The binder covers a largely hydrophobic surface on a glycosyltransferase family 2 protein from Lactiplantibacillus plantarum, where an exposed strand edge lies beside helices rich in phenylalanine, valine and arginine.

Target sequence: MQVQVSVIVAAYNEEHWLRRCLTSLKKQTLAALEVIIVDDGSTDGTAAICDQYCERWPHLFRVIHQRNQGQGPARNAGITAAHGRYLGFVDADDWVEPTMYATLAATAENVFRIFSRVFAGRLRTCLESFQEYSQEG

Starting minibinder, 72 residues: EEPKLSKEQARRLLEAFKDQLERIEKGEVEGQEYRINISDGFIIPFPISKDPEEAKEKAKLMIEYLENLLNQ

A model of the two together, with the target as the first chain:
Amino acid sequence: MQVQVSVIVAAYNEEHWLRRCLTSLKKQTLAALEVIIVDDGSTDGTAAICDQYCERWPHLFRVIHQRNQGQGPARNAGITAAHGRYLGFVDADDWVEPTMYATLAATAENVFRIFSRVFAGRLRTCLESFQEYSQEG
Amino acid sequence: EEPKLSKEQARRLLEAFKDQLERIEKGEVEGQEYRINISDGFIIPFPISKDPEEAKEKAKLMIEYLENLLNQ
């Protein structure tokens, strides 16, 4: 099964909220979903929570443990590991509705179909124009 | 069958592609797919081109398409 959406969760010392966040991602109606948790050098129970979710639901969650580098570098680590066609970001202290990523993925597929048609038509037209106006050199 | 784009969606995409074109012209995008944010915290990685000139042309084509759509 191809992954449509990779959701990246950068976590640093979020032991009080992380379970709610990850549980809301477990409850997503989109089947072609992966969740990449980046534990950014947490010093509380965050790392253990990440490991527990990965052990319980290994087909959905993956975790990257790294030294604290800040949210930007942590998100970039998640992006690099992502296999999904689309990327989502959820703060470790937040949660999302069960249909959020199914809805977003459907919208993205529609947008992608439009892009493909525009580029295919315009690229051929541009190539034909260059060939017609190519100059003798 | 044929994909439809609401005018609200078209406006959001137009702004995103204009921003991408400006960033390409400033040299702020290097060696990667362009990433277009169509919703808060949801990104479509758009495989345009690592060649800055081709990337600019693709962005301009999308801007032209979206502007025409919004003028109807």

All structures and outcomes here are computed, with none measured in an experiment.

At the start, binder Gly41 and Ile43 form backbone hydrogen bonds with target Phe89 and Leu87. Binder Phe42 and Ile44 reach between the target's strands and helices, while the binder's two helices and N-terminal loop cover the target from Val111 to Arg122. Each design is made from the best design so far and compared with it.

For the K4W+F17N design, in which direction, if any, does predicted binding change?

Prediction: There is no clear change. In the binder's N-terminal loop, Lys4 only grazes target Asn110, whereas Trp4 rests against Asn110 and Ile114. In the first helix, the small, polar Asn17 gives up the contact that Phe17 makes with target Phe115. A gain and a loss may cancel, but neither mutation is tested alone. The starting design stays.

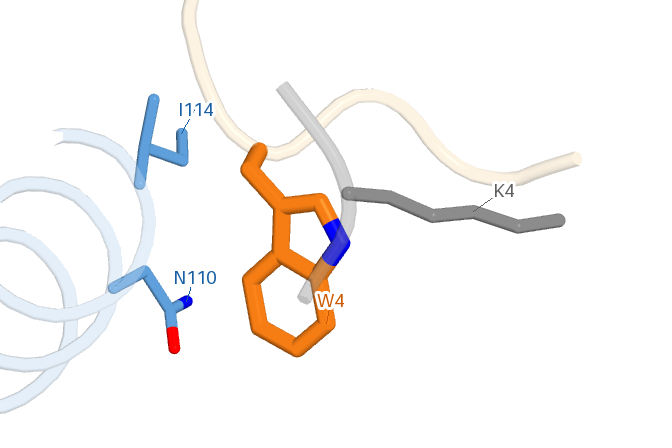
K4W beside target Asn110 and Ile114, with the old side chain in gray, the new one in orange and target residues in blue. The close-ups each come from a single predicted structure, whose polar contacts are dashed; the text goes by what most predictions agree on, which may be fewer bonds.

Is predicted binding diminished in the E64Q design?

Prediction: No, it is about the same. Neither glutamate nor glutamine at this position in the binder's second helix keeps a contact with the target, which may be why removing the charge matters little. The mutation is not kept.

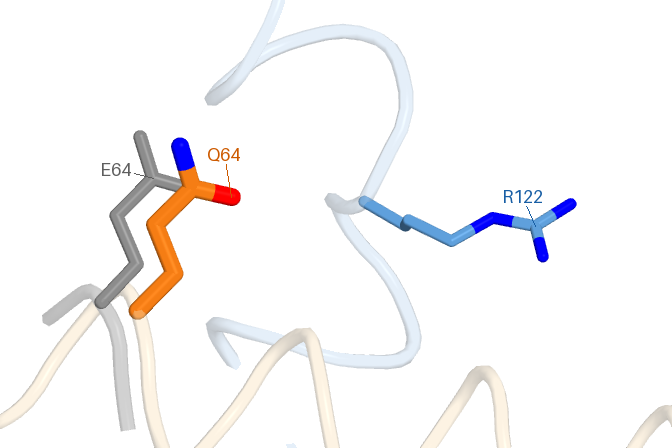
E64Q with target Arg122.

Does G41F sacrifice modelled binding strength?

Prediction: No, strength is preserved. This binder loop position retains its backbone hydrogen bond to target Phe89, and the new ring leans on that same residue. Binder Pro45 also picks up target Phe112. The extra contact brings no clear benefit, so glycine stays.

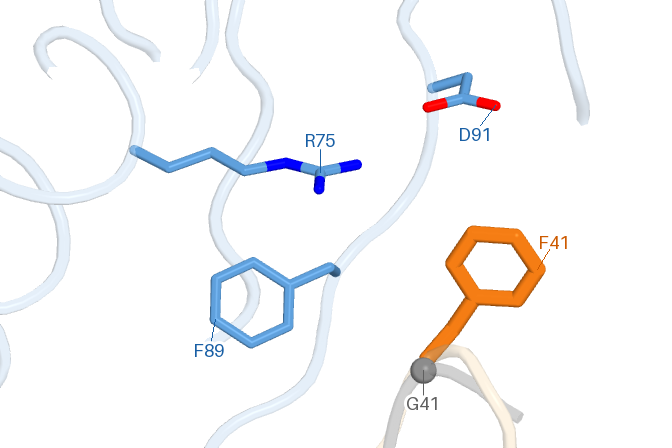
G41F with target Arg75, Phe89 and Asp91.

Is R35W+I43A predicted to make the binder stick better?

Prediction: Yes, it improves binding. On the binder's first strand, Arg35 only brushes target Ile79 and Leu87, while Trp35 settles against Leu87. On the second strand, Ala43 loses isoleucine's contact with target Phe89 but keeps the backbone hydrogen bond to Leu87. An aromatic ring plausibly suits leucine better than a charged group does, though the two mutations' contributions cannot be separated. Both are carried forward.

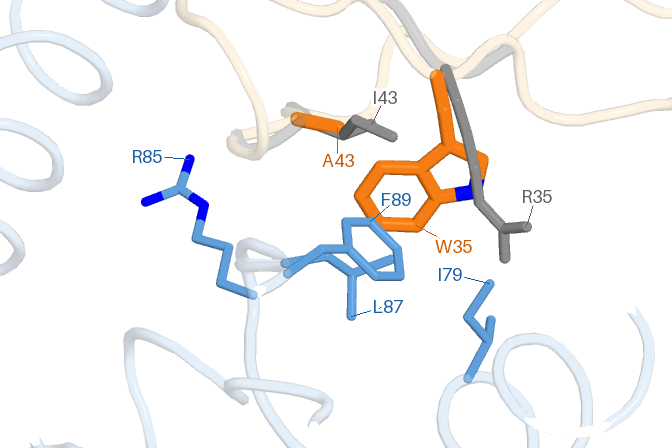
R35W+I43A with target Ile79, Arg85, Leu87 and Phe89.

Compared with the best design so far, does F17Y have improved predicted binding?

Prediction: No, binding declines. Phe17, in the binder's first helix, lies against target Phe115, but Tyr17 finds no lasting partner, and binder Met62 loses target Phe119. The added hydroxyl may be hard to accommodate in this nonpolar patch. Phenylalanine stays.

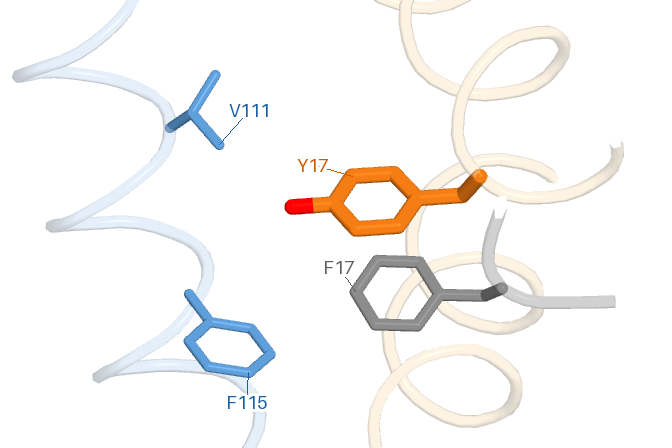
F17Y with target Val111 and Phe115.

Is N68K expected to increase affinity?

Prediction: No; no change is expected. This position in the binder's second helix has no stable target contact with either side chain. Binder Glu57 stops packing against target Arg122, a contact gained with R35W+I43A, at no evident cost. The mutation is set aside.

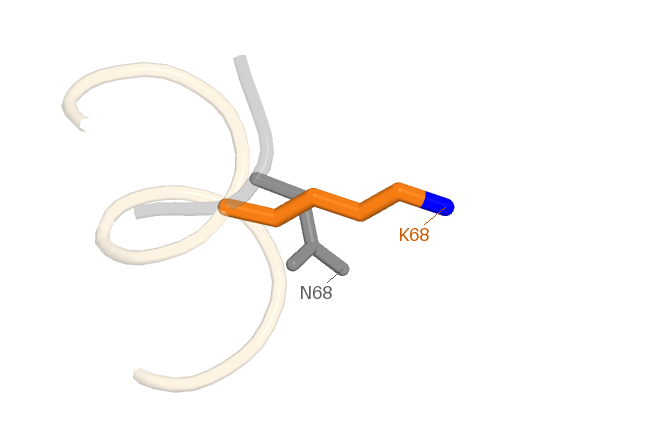
N68K, with no target residue close enough to draw.

For the F42Q+E57M design, which way, if at all, does predicted binding move?

Prediction: Sharply downward. The binder can no longer be placed on the target with confidence, so its new contacts are unknown. Beforehand, Phe42 on its second strand nestles among target Val5, Tyr86, Leu87, Tyr101, Leu104 and Ala108, and Glu57 in its second helix forms a salt bridge with target Arg122. Putting polar glutamine into that hydrophobic pocket is the likelier cause, but loss of the salt bridge may contribute. Neither mutation is kept.

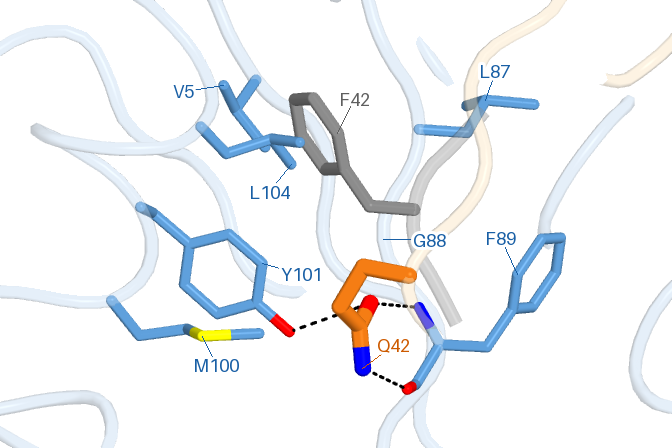
F42Q with target residues including Val5, Leu87, Tyr101 and Leu104.

Is computed binding diminished in the K4R+L5K design?

Prediction: Yes, greatly. In the binder's N-terminal loop, Leu5 covers target Ile114 and Lys4 skims Asn110, but neither replacement holds a contact. The binder shifts: its Pro3 leaves target Arg113 and Ile114, and its Glu57 no longer packs against Arg122, although its Trp35 gains Tyr86. Charged lysine probably cannot replace leucine as a hydrophobic fastening for the loop, though L5K is not tested alone. Both mutations are dropped.

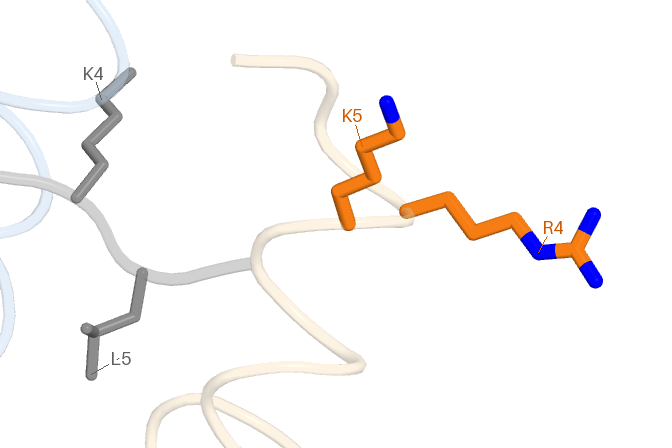
K4R+L5K, with the old binder laid onto the new pose and no target residue near enough to draw.

Does W35N sacrifice predicted binding strength?

Prediction: Yes, strength is lost. Asn35 on the binder's first strand scarcely reaches target Leu87, which tryptophan covers. This single mutation suggests that a large nonpolar surface is useful here, although it does not reveal what I43A contributes. Trp35 stays.

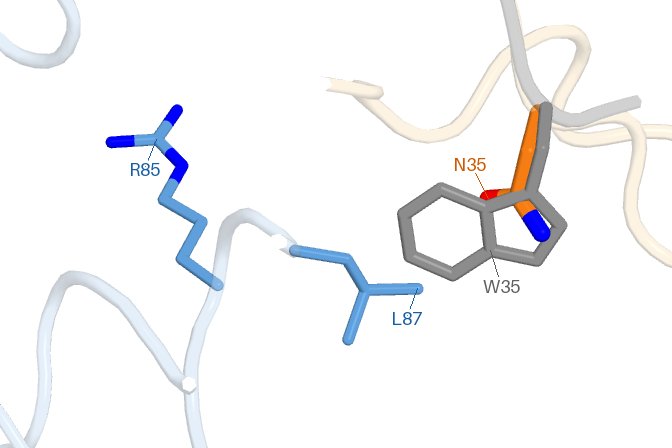
W35N with target Arg85 and Leu87.

Is I38M predicted to help the binder stick?

Prediction: No, it makes binding worse. Ile38 on the binder's first strand fits against target Thr107 and Ala108, whereas Met38 makes only glancing contact with Thr107 and Val111. Binder Trp35 gains target Tyr86, and binder Glu57 loses its packing against Arg122. A compact, branched side chain seems to fit this helix face better than a long, flexible one. Isoleucine is retained.

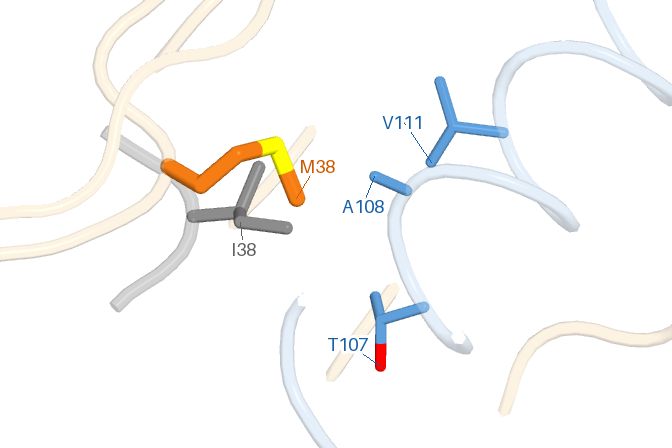
I38M with target Thr107, Ala108 and Val111.

Against the best design so far, does L61Y show improved modelled binding?

Prediction: No, binding declines. Leu61 in the binder's second helix lies along target Arg122, while Tyr61 meets Phe119 instead. Again binder Trp35 gains target Tyr86 and binder Glu57 loses its packing against Arg122. The bulkier ring may disturb how the helix sits, and it is not kept.

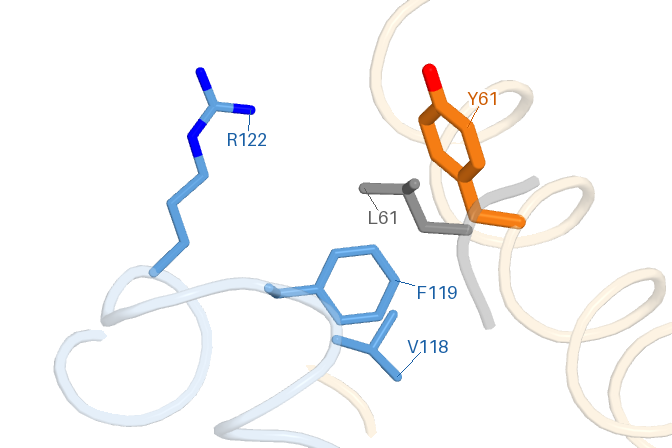
L61Y with target Val118, Phe119 and Arg122.

Is F42K+A43V expected to increase affinity?

Prediction: No; a large decrease is expected. No reliable bound arrangement emerges from these two mutations on the binder's second strand. Lysine would bring a charge into the hydrophobic pocket that Phe42 fills. Valine seems the milder change, since both isoleucine and alanine at position 43 support the backbone hydrogen bond to target Leu87. Suspicion again falls on losing binder Phe42, though it is never mutated alone. Both mutations are discarded.

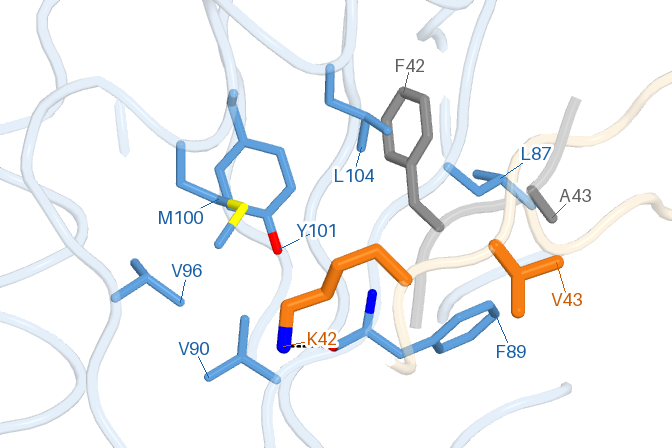
F42K+A43V with target residues including Leu87, Phe89, Tyr101 and Leu104.

For the L61A design, what is the direction of any change in predicted binding?

Prediction: There is no clear shift. Binder Ala61 only lightly touches target Val118 and Phe119, and neither it nor binder Glu57 packs against Arg122. Elsewhere, binder Glu1 gains a backbone hydrogen bond to target Arg117, and binder Met62 reaches Ile114. These gains may compensate, or position 61 may simply tolerate shrinking better than enlargement. Leucine stays.

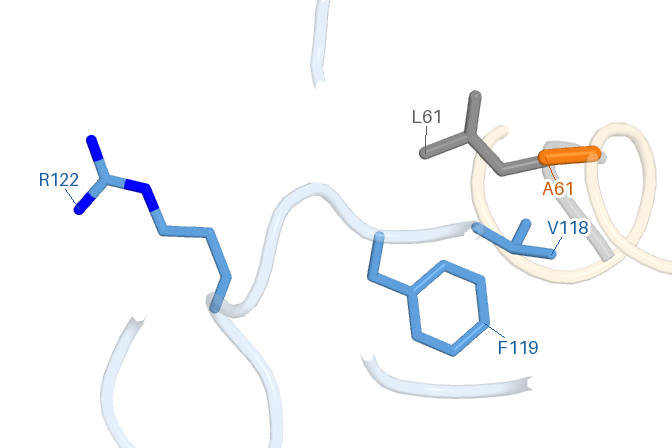
L61A with target Val118, Phe119 and Arg122.

Is predicted binding diminished in the Y34E design?

Prediction: No; it is greatly enhanced. Neither Tyr34 nor Glu34, on the binder's first strand, makes a persistent contact with the target, so the contacts do not explain the gain. Y34E is carried forward with R35W+I43A.

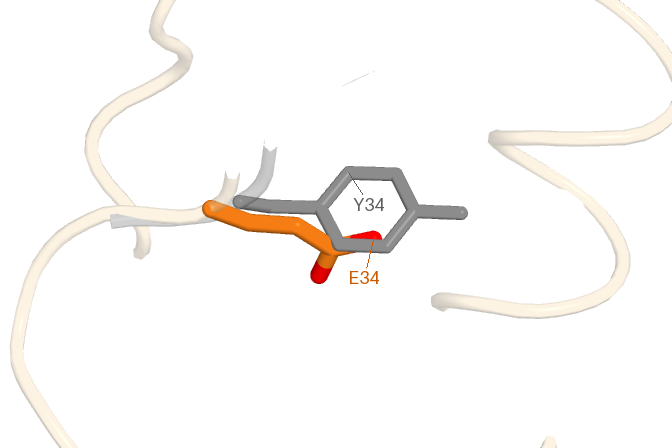
Y34E, with no target residue within drawing distance.

Does M62Y sacrifice computed binding strength?

Prediction: Yes, strength is sacrificed. From the binder's second helix, Met62 spans target Phe115, Val118 and Phe119, while Tyr62 keeps only the first two. Binder Leu13 and Leu66 gain target Phe115, but binder Ile44 loses it and binder Phe46 loses Phe119. Flexible methionine probably fits this cluster in a way that a rigid ring cannot, and it is retained.

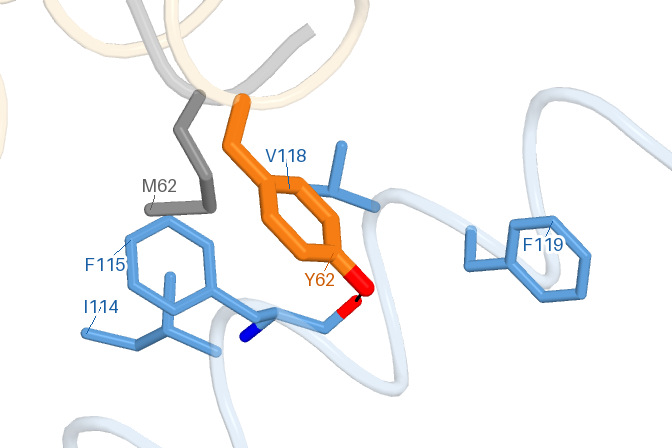
M62Y with target Ile114, Phe115, Val118 and Phe119.

Is F46Y predicted to make the binder hold the target better?

Prediction: Yes, it improves binding. On the binder's second strand, Tyr46 sits against target Phe115 and Phe119 just as Phe46 does. The aromatic packing survives, but the contacts do not show why the hydroxyl helps. The mutation is kept.

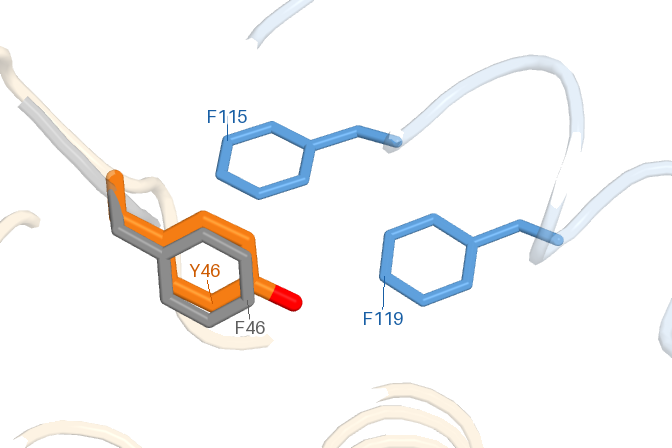
F46Y with target Phe115 and Phe119.

The best design overall is Y34E+R35W+I43A+F46Y. It is predicted to bind far better than the start, with a confidently modelled interface.

Final sequence: EEPKLSKEQARRLLEAFKDQLERIEKGEVEGQEEWINISDGFAIPYPISKDPEEAKEKAKLMIEYLENLLNQ

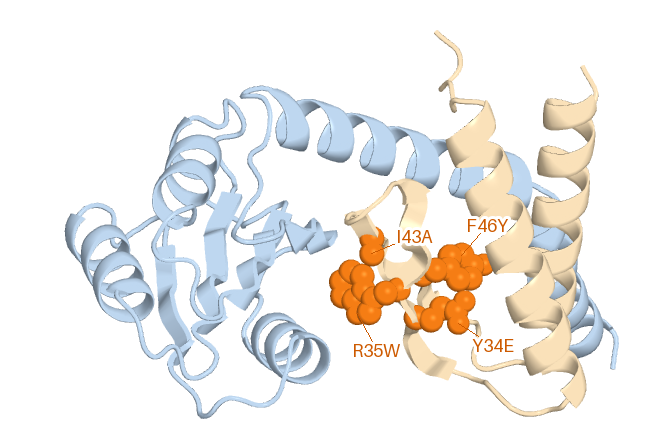
The whole final complex, with the target in pale blue, the binder in pale orange and side chains that differ from the start as orange spheres.

The predictions favor a binder that pairs its backbone with target Phe89 and Leu87 through positions 41 and 43, where small residues suffice, and fills the neighboring hydrophobic pocket with Phe42. On the binder's first strand, they favor tryptophan at 35, branched isoleucine at 38 and, for reasons the contacts leave open, glutamate at 34. Over the target helix bearing Ile114, Phe115 and Phe119, they favor a mostly nonpolar cover from binder Leu5, Phe17, Tyr46 and flexible Met62.

They disfavor a small polar residue at binder position 35, methionine at 38 and, on the evidence of paired mutations, polar or charged residues at 42 and lysine at 5. Tyrosine has to be judged site by site: it improves predicted binding at 46 but weakens it at 17, 61 and 62.